Fitting a nanobody to an acidic sheet on YceI

A protein surface rich in carboxylates is awkward to cover: each one loses water as a binder approaches and needs a polar partner in return. This site on YceI, a polyisoprenoid-binding protein from Actinokineospora, mixes such acids with arginines and small uncharged patches, mostly along beta strands. Structures were modelled, and computation alone decided whether an edit strengthened, weakened or maintained binding.

The target: MTAGVTPVAIELPESARYRLVPTRCSARFTVTKLGLFRVSGEFTVSSGAVSVADGVARVHAELDAASFRTAMSQRDKDIKSAKFLDVAVFPTLSYDGELVGDRIEGTLRVRDRLVPTDLALTVVHFGPDRVDATATARIDRFEAGLTKAKGIVGQFVDIALTVTLVRSEGERT

The starting nanobody: QVQLVESGGGLVQAEGSLRLSCLVSGDIFSAGFAGWYRQAPGKQREFVARIINPDRIEYADSVRGRFTISKDNSKKTLYLQMGSLQPEDTAVYYCRLMTTSGYWGQGTQVTVSS

Folding the sequences together gives this model.
């Protein structure tokens, strides 16, 4: 028997700052190969913060591009090369967004391009000092300039995030 | 410092038209994506339209076919042409520019009378 996920209402204070707990976060990216097979990889979340000021929640997060892993080391090497992520030149993927209604709207920087990335948010736990949430998105890899392997690897990338945030004391935004 | 200044709002009768403009100060107008959002009293701010690049323009279902977003990079101005306006389009309309930071204008009121 597994516990279900129950969404909770978001209660934003007028001002607050939260930091991501990287060891309790995951960022999974999934594509379809040959129209049939789903291939997933994960990035390490390096850092992130949510700042609430004047009732506006702003999100920043960073992924370590070189941390990308799938089940196959040759694929990992290829994806990190100049052909795809070019991690030697672009070591970080970064996300910047704002909560607008029930979604986070923002951009994911992949290499030198900003890709519009809306996060469909599900808050799993919302307490005074900790927030647990999941989020999903779909992005178009061609908008990031990742156009190799057309016809083999699908155009759209599904993103699934799990995050834990802890409230920072004494900080103003 | 980046500022977004909306204009063109006002009172209009149902089935009427308005054109909103958003002038962007600063050098970042072409660096991200830009759009229009709206907020009616007692409601959450909602997406209306955005332009990501010339080949990708997105509209909320409620405005598709009635509203047209465009931009003029030389004038650093984003436009929203609103046609066939209905009372439910009444809201404060906000211009947004999203780069690595989000920028919002102060909003312009659109009121559609029946």
């Amino acid at each position: 028997m597994t516990a279900g996920v129950t969404p909770v209402a978001i209660e934003l204070p007028e001002s607050a700052r939260y930091r991501l707990v990287p060891t309790r976060c995951s960022a999974r990216f999934t594509v379809t190969k040959l129209g049939l097979f789903r291939v997933s990889g994960e990035f390490t979340v390096s850092s992130g913060a949510v700042s609430v000021a004047d009732g506006v929640a702003r999100v920043h997060a960073e992924l370590d591009a070189a941390s990308f892993r799938t089940a196959m080391s040759q694929r990992d090497k290829d994806i990190k090369s100049a052909k795809f992520l070019d991690v030697a030149v672009f070591p970080t993927l970064s996300y910047d967004g704002e909560l607008v209604g029930d979604r986070i709207e923002g951009t994911l920087r992949v290499r030198d391009r900003l890709v519009p990335t809306d996060l469909a948010l599900t808050v799993v736990h919302f307490g005074p000092d900790r927030v647990d949430a999941t989020a999903t998105a779909r992005i178009d890899r061609f908008e990031a300039g990742l156009t190799k392997a057309k016809g083999i690897v699908g155009q759209f990338v599904d993103i699934a995030l799990t995050v834990t945030l802890v409230r920072s004391e004494g900080e103003r935004t | 410092q980046v500022q977004l200044v909306e204009s063109g709002g006002g009172l209009v009768q149902a089935e009427g038209s308005l054109r909103l403009s958003c002038l962007v100060s600063g050098d970042i107008f072409s660096a991200g994506f830009a759009g229009w959002y709206r907020q009616a009293p007692g409601k959450q701010r909602e997406f209306v339209a955005r332009i990501i690049n010339p080949d990708r323009i997105e509209y909320a279902d409620s405005v598709r076919g009635r509203f047209t977003i465009s931009k003029d990079n030389s004038k650093k101005t984003l436009y929203l042409q609103m046609g066939s306006l209905q009372p439910e389009d009444t809201a404060v309309y906000y211009c947004r520019l999203m780069t690595t930071s989000g920028y919002w204008g102060q909003g312009t009121q659109v009121t559609v009378s029946s």

Numbering runs sequentially along each chain, without an antibody scheme, and residues are the nanobody's unless marked as the target's. Each design was built on the best so far, called the reference, and compared with it.

The first design was Thr99Ser + Gly102Val, in CDR3. Thr99 had a backbone hydrogen bond to the target's Thr107, while Gly102 grazed the target's Glu98. The pair was expected to hurt badly. No reliable binding arrangement emerged, leaving the responsible edit unknown.

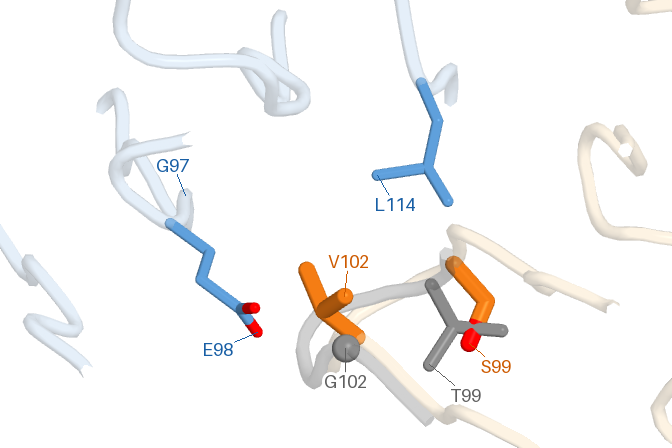
Thr99Ser + Gly102Val near the target's Gly97, Glu98 and Leu114, with old side chains gray, new ones orange and target residues blue. Throughout, dashed lines are the polar contacts of just the one model drawn; the text goes by what most predictions agree on, which may be fewer bonds.

Thr99Tyr + Thr100Phe changed the same threonine and its neighbor, which brushed the target's Asp96, Arg109 and Leu114. This was expected to hurt. The complex became uncertain, perhaps because adjacent rings crowded the loop.

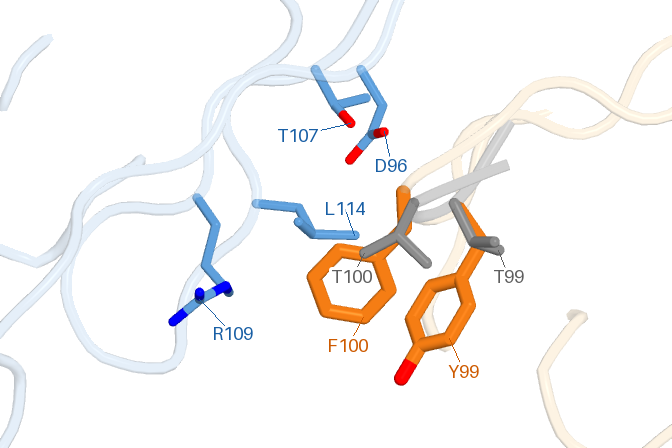
Thr99Tyr + Thr100Phe beside the target's Asp96, Thr107, Arg109 and Leu114.

Thr99Phe altered that backbone-bonded position alone. Predicted binding was about unchanged, and the reference stayed. Phe99 and Phe33 both met the target's Leu114, possibly offsetting the loss of the hydrogen bond and of Met98's contact with the target's Asp96.

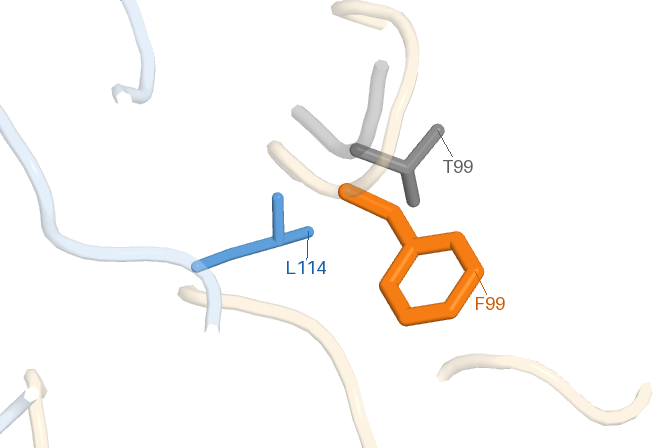
Thr99Phe beside the target's Leu114.

Phe33Ser + Arg50His replaced a CDR1 ring lying against the target's Thr107 and Pro116, and a CDR2 arginine paired with its Asp118. A large drop in binding was expected, with no dependable placement. Serine offers little surface and histidine is short and mostly neutral, so either could have mattered.

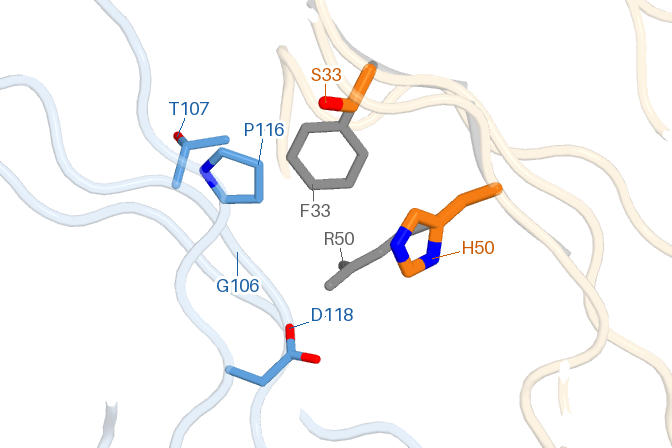
Phe33Ser + Arg50His overlaid on the reference pose, with the target's Gly106, Thr107, Pro116 and Asp118.

Next came Ile52Leu + Met98Val. Ile52 rested on the target's Pro116, and Met98 on its Asp96 and Gly106. The edits were expected to help and entered the reference. Leu52 kept the proline contact, while Val98 only skimmed the target's Gly106 and Thr107. Phe33 and Arg56 each lost some packing, so the contacts did not explain the gain.

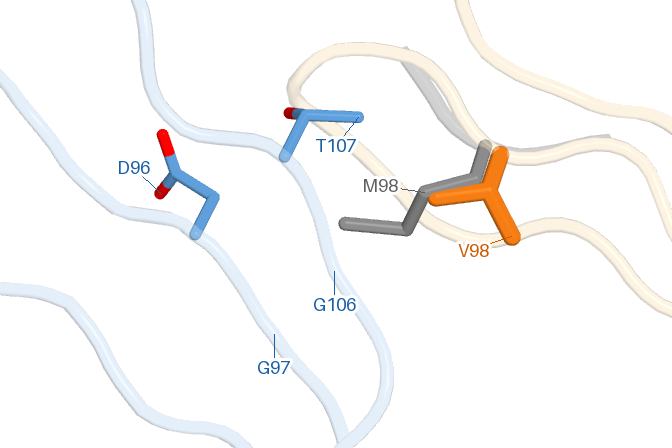
Met98Val near the target's Asp96, Gly97, Gly106 and Thr107.

Gly102Ser added a side chain where the reference had no steady contact. It was expected to help and was kept. Ser102 lay against the target's Glu98 and hydrogen-bonded to it, apparently outweighing the loss of Arg96's salt bridge to that glutamate.

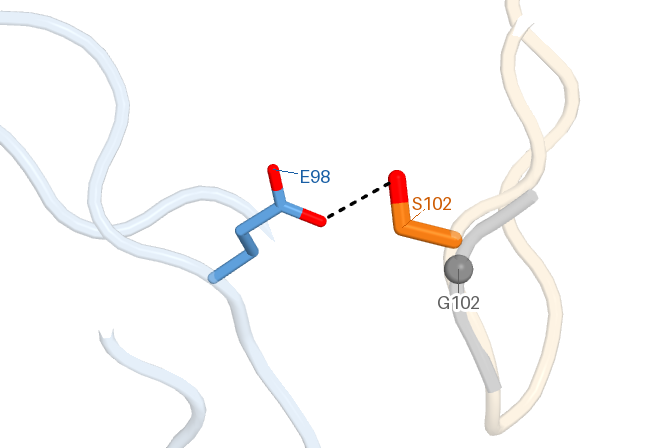
Gly102Ser beside the target's Glu98.

In Phe33Tyr + Asn53Thr, the old ring was now covering the target's Gly106 and Pro116, and the asparagine lightly touched its Pro116 and Glu143. Expected to help, this design became the reference. Tyr33 hydrogen-bonded to the target's Gly106 backbone and sat against its Thr107 and Pro116, while Thr53 settled onto its Pro116 and Glu143. Arg50 gained a salt bridge to the target's Glu105, and Arg56 a hydrogen bond to its Pro116 backbone, though Tyr37 lost some packing. The added polar pairing probably contributed, but neither edit was tested alone.

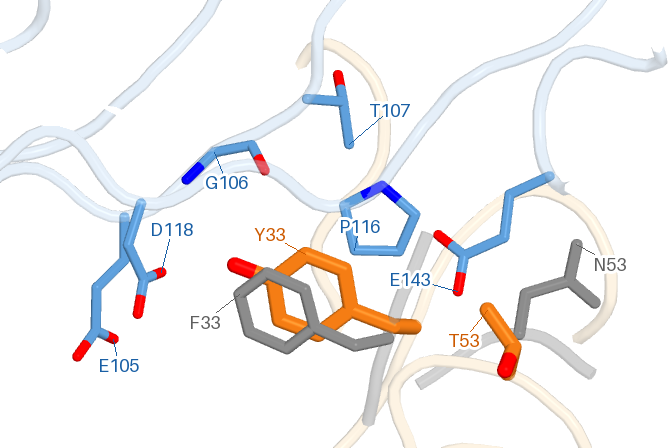
Phe33Tyr + Asn53Thr among the target's Glu105, Gly106, Thr107, Pro116, Asp118 and Glu143.

Leu52Val + Arg56Val shortened two residues contacting the target's Pro116; the arginine also formed a salt bridge with its Glu143. This was expected to hurt severely, and the nanobody had no convincing position. Valine can replace neither of arginine's polar interactions, a plausible cause alongside the shorter reach at 52.

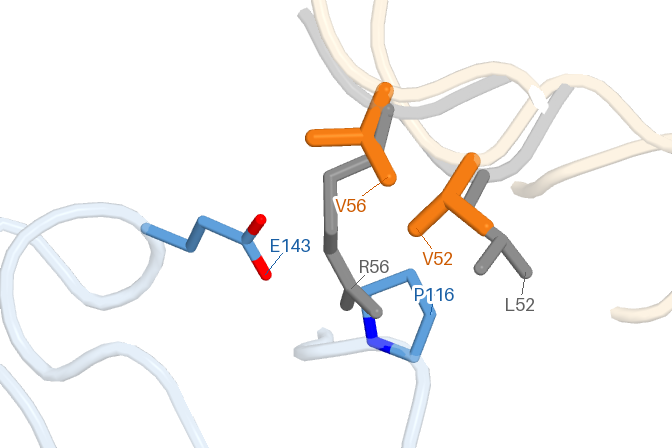
Leu52Val + Arg56Val overlaid on the reference pose, with the target's Pro116 and Glu143.

Ala31Ser + Val98Ile enlarged an alanine grazing the target's Leu114 and a valine resting on its Gly106. Binding was expected to suffer greatly. Both new residues kept those contacts, and Arg56 lost its hydrogen bond to the target's Pro116, which hardly explained so large an effect.

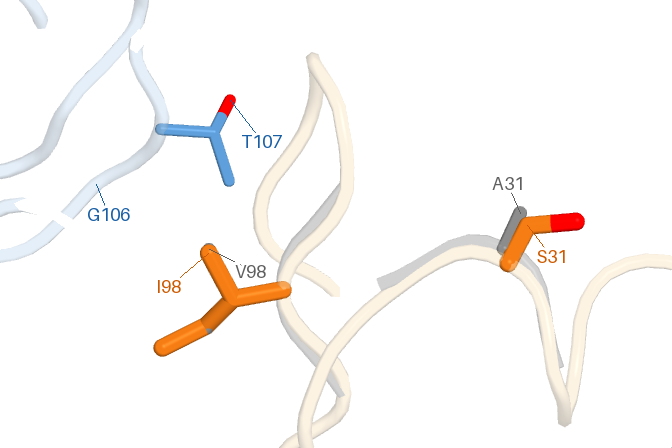
Ala31Ser + Val98Ile near the target's Gly106 and Thr107.

Arg96Asp + Thr99Ser changed the arginine paired with the target's Glu105 and the threonine bonded to its Thr107. These edits were expected to hurt badly. The placement became unreliable, plausibly because Asp96 of the nanobody brought negative charge toward the target's glutamates.

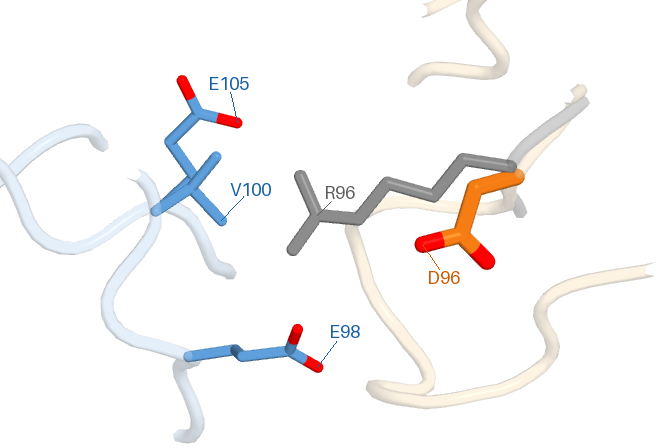
Arg96Asp overlaid on the reference pose, with the target's Glu98, Val100 and Glu105.

Arg96Leu + Thr99Asp revisited that salt bridge and backbone bond. Again the expected harm was large, with no trustworthy arrangement. Leucine cannot compensate a carboxylate, and the aspartate added acid to an already acidic interface.

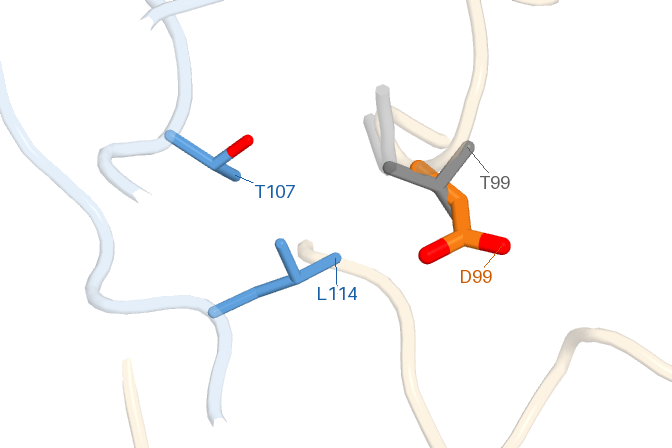
Thr99Asp overlaid on the reference pose, with the target's Thr107 and Leu114.

Thr53Ala + Arg96Lys trimmed the threonine against the target's Pro116 and Glu143 and swapped the base paired with its Glu105. The combination was expected to hurt. Lys96 preserved the salt bridge, but Ala53 lost the proline, and Asp55 came close to the target's like-charged Glu143. Retaining the positive charge may have limited the damage.

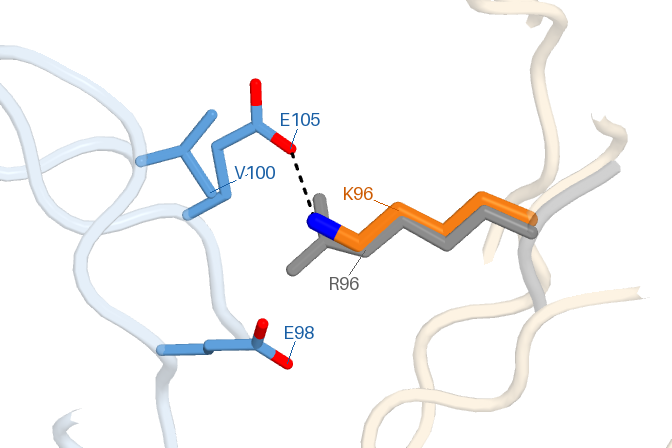
Arg96Lys near the target's Glu98, Val100 and Glu105.

Ser30Asn + Ser102Phe replaced a serine without steady contacts and the one hydrogen-bonded to the target's Glu98. The pair was expected to help and was carried forward. Asn30 stayed unengaged, whereas Phe102 spread across the target's Arg58, Asp96, Gly97 and Glu98. Glycine leaves the strand exposed, so a flat ring may have found room there.

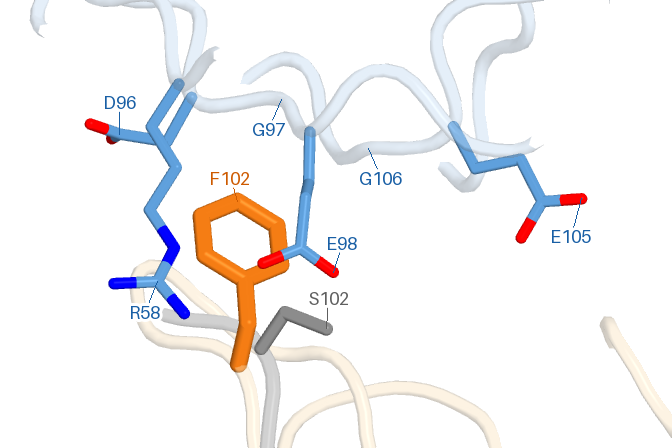
Ser102Phe with the target's Arg58, Asp96, Gly97 and Glu98.

Before Arg50Glu + Thr100Pro, the arginine bridged the target's Glu105 and Asp118, despite its nearby Arg103, and the threonine lay against its Asp96 and Leu114. The edits were expected to hurt heavily, and no firm complex emerged. Charge reversal probably caused repulsion, and proline may also have distorted the loop.

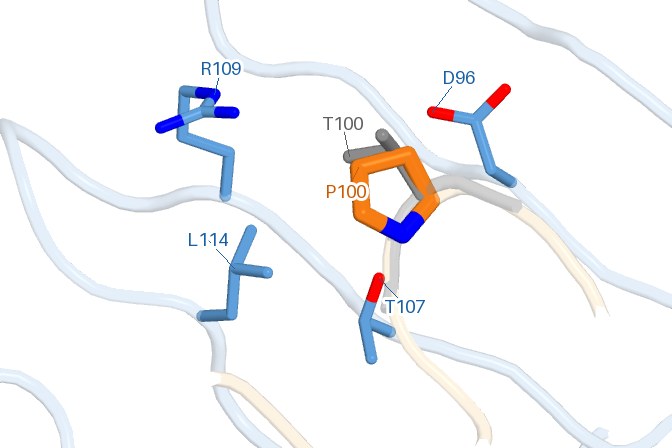
Thr100Pro overlaid on the reference pose, with the target's Asp96, Thr107, Arg109 and Leu114.

Arg96Asn + Thr99Gln put amides in place of the arginine, now bridging the target's Glu98 and Glu105, and the threonine bonded to its Thr107. A steep loss was expected. The position was again uncertain, suggesting that neutral hydrogen-bond donors could not stand in for the charge, although Gln99 might have shared the blame.

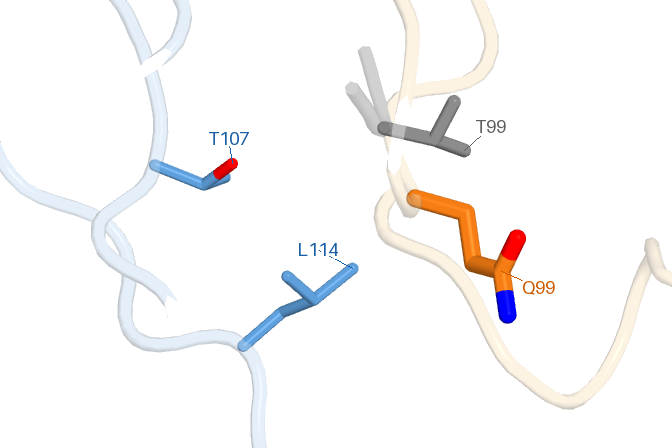
Thr99Gln near the target's Thr107 and Leu114.

Phe102Asn exchanged the ring spanning the target's Arg58 and Asp96 through Glu98. It was expected to hurt. Asn102 touched and hydrogen-bonded to only the target's Glu98, and Arg96 lost its bridge to that residue. Broad coverage seemed worth more here than a local hydrogen bond.

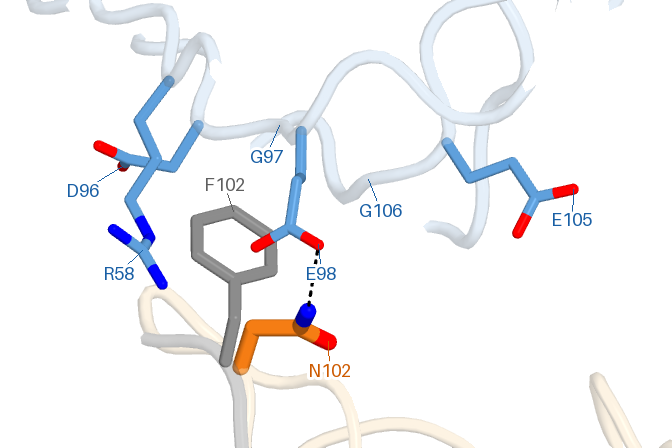
Phe102Asn with the target's Arg58, Asp96, Gly97 and Glu98.

Arg50Tyr changed only the arginine between the target's Glu105 and Asp118. It was expected to hurt sharply, leaving no credible placement. As with histidine and glutamate, the likely problem was removing a positive partner from these acids.

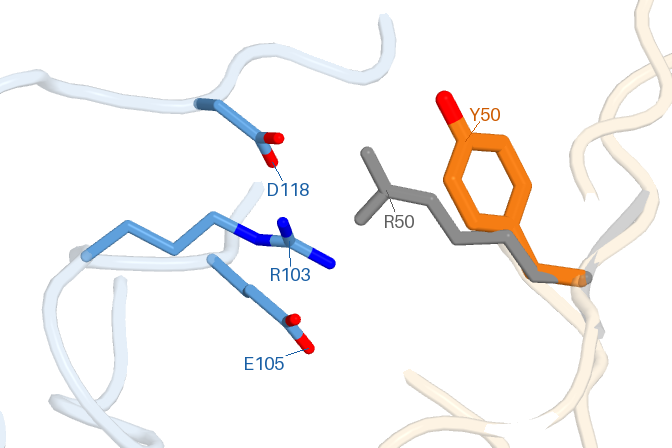
Arg50Tyr overlaid on the reference pose, with the target's Arg103, Glu105 and Asp118.

The best design carried Ser30Asn + Phe33Tyr + Ile52Leu + Asn53Thr + Met98Val + Gly102Phe. It had a confidently modelled interface and was expected to bind far better than the start.

Its sequence: QVQLVESGGGLVQAEGSLRLSCLVSGDIFNAGYAGWYRQAPGKQREFVARILTPDRIEYADSVRGRFTISKDNSKKTLYLQMGSLQPEDTAVYYCRLVTTSFYWGQGTQVTVSS

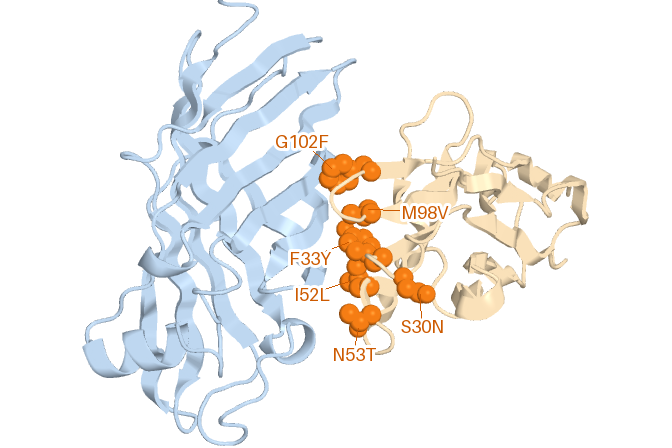
The final complex, with the target pale blue, the nanobody pale orange and side chains differing from the start as orange spheres.

The predictions favored long, positive side chains facing the target's acids: Arg50 for its Glu105 and Asp118, Arg96 for its Glu98 and Glu105, and Arg56 for its Glu143. Every design replacing one fared worse, though only Arg50 was changed alone. Framework Tyr37 also hydrogen-bonded to the target's Glu105.

Between the charges, they favored close cover of the strands: Tyr33 reaching the target's Gly106 backbone, Leu52 and Thr53 around its Pro116, a compact Val98 over its Gly106, and Phe102 across its Gly97 region. Threonines suited 99 and 100, although 99 tolerated phenylalanine. The changes to avoid were stripping those arginines, adding acids at the interface and, on evidence from paired edits only, shrinking 33, 52 or 53, or placing a ring or proline at 100.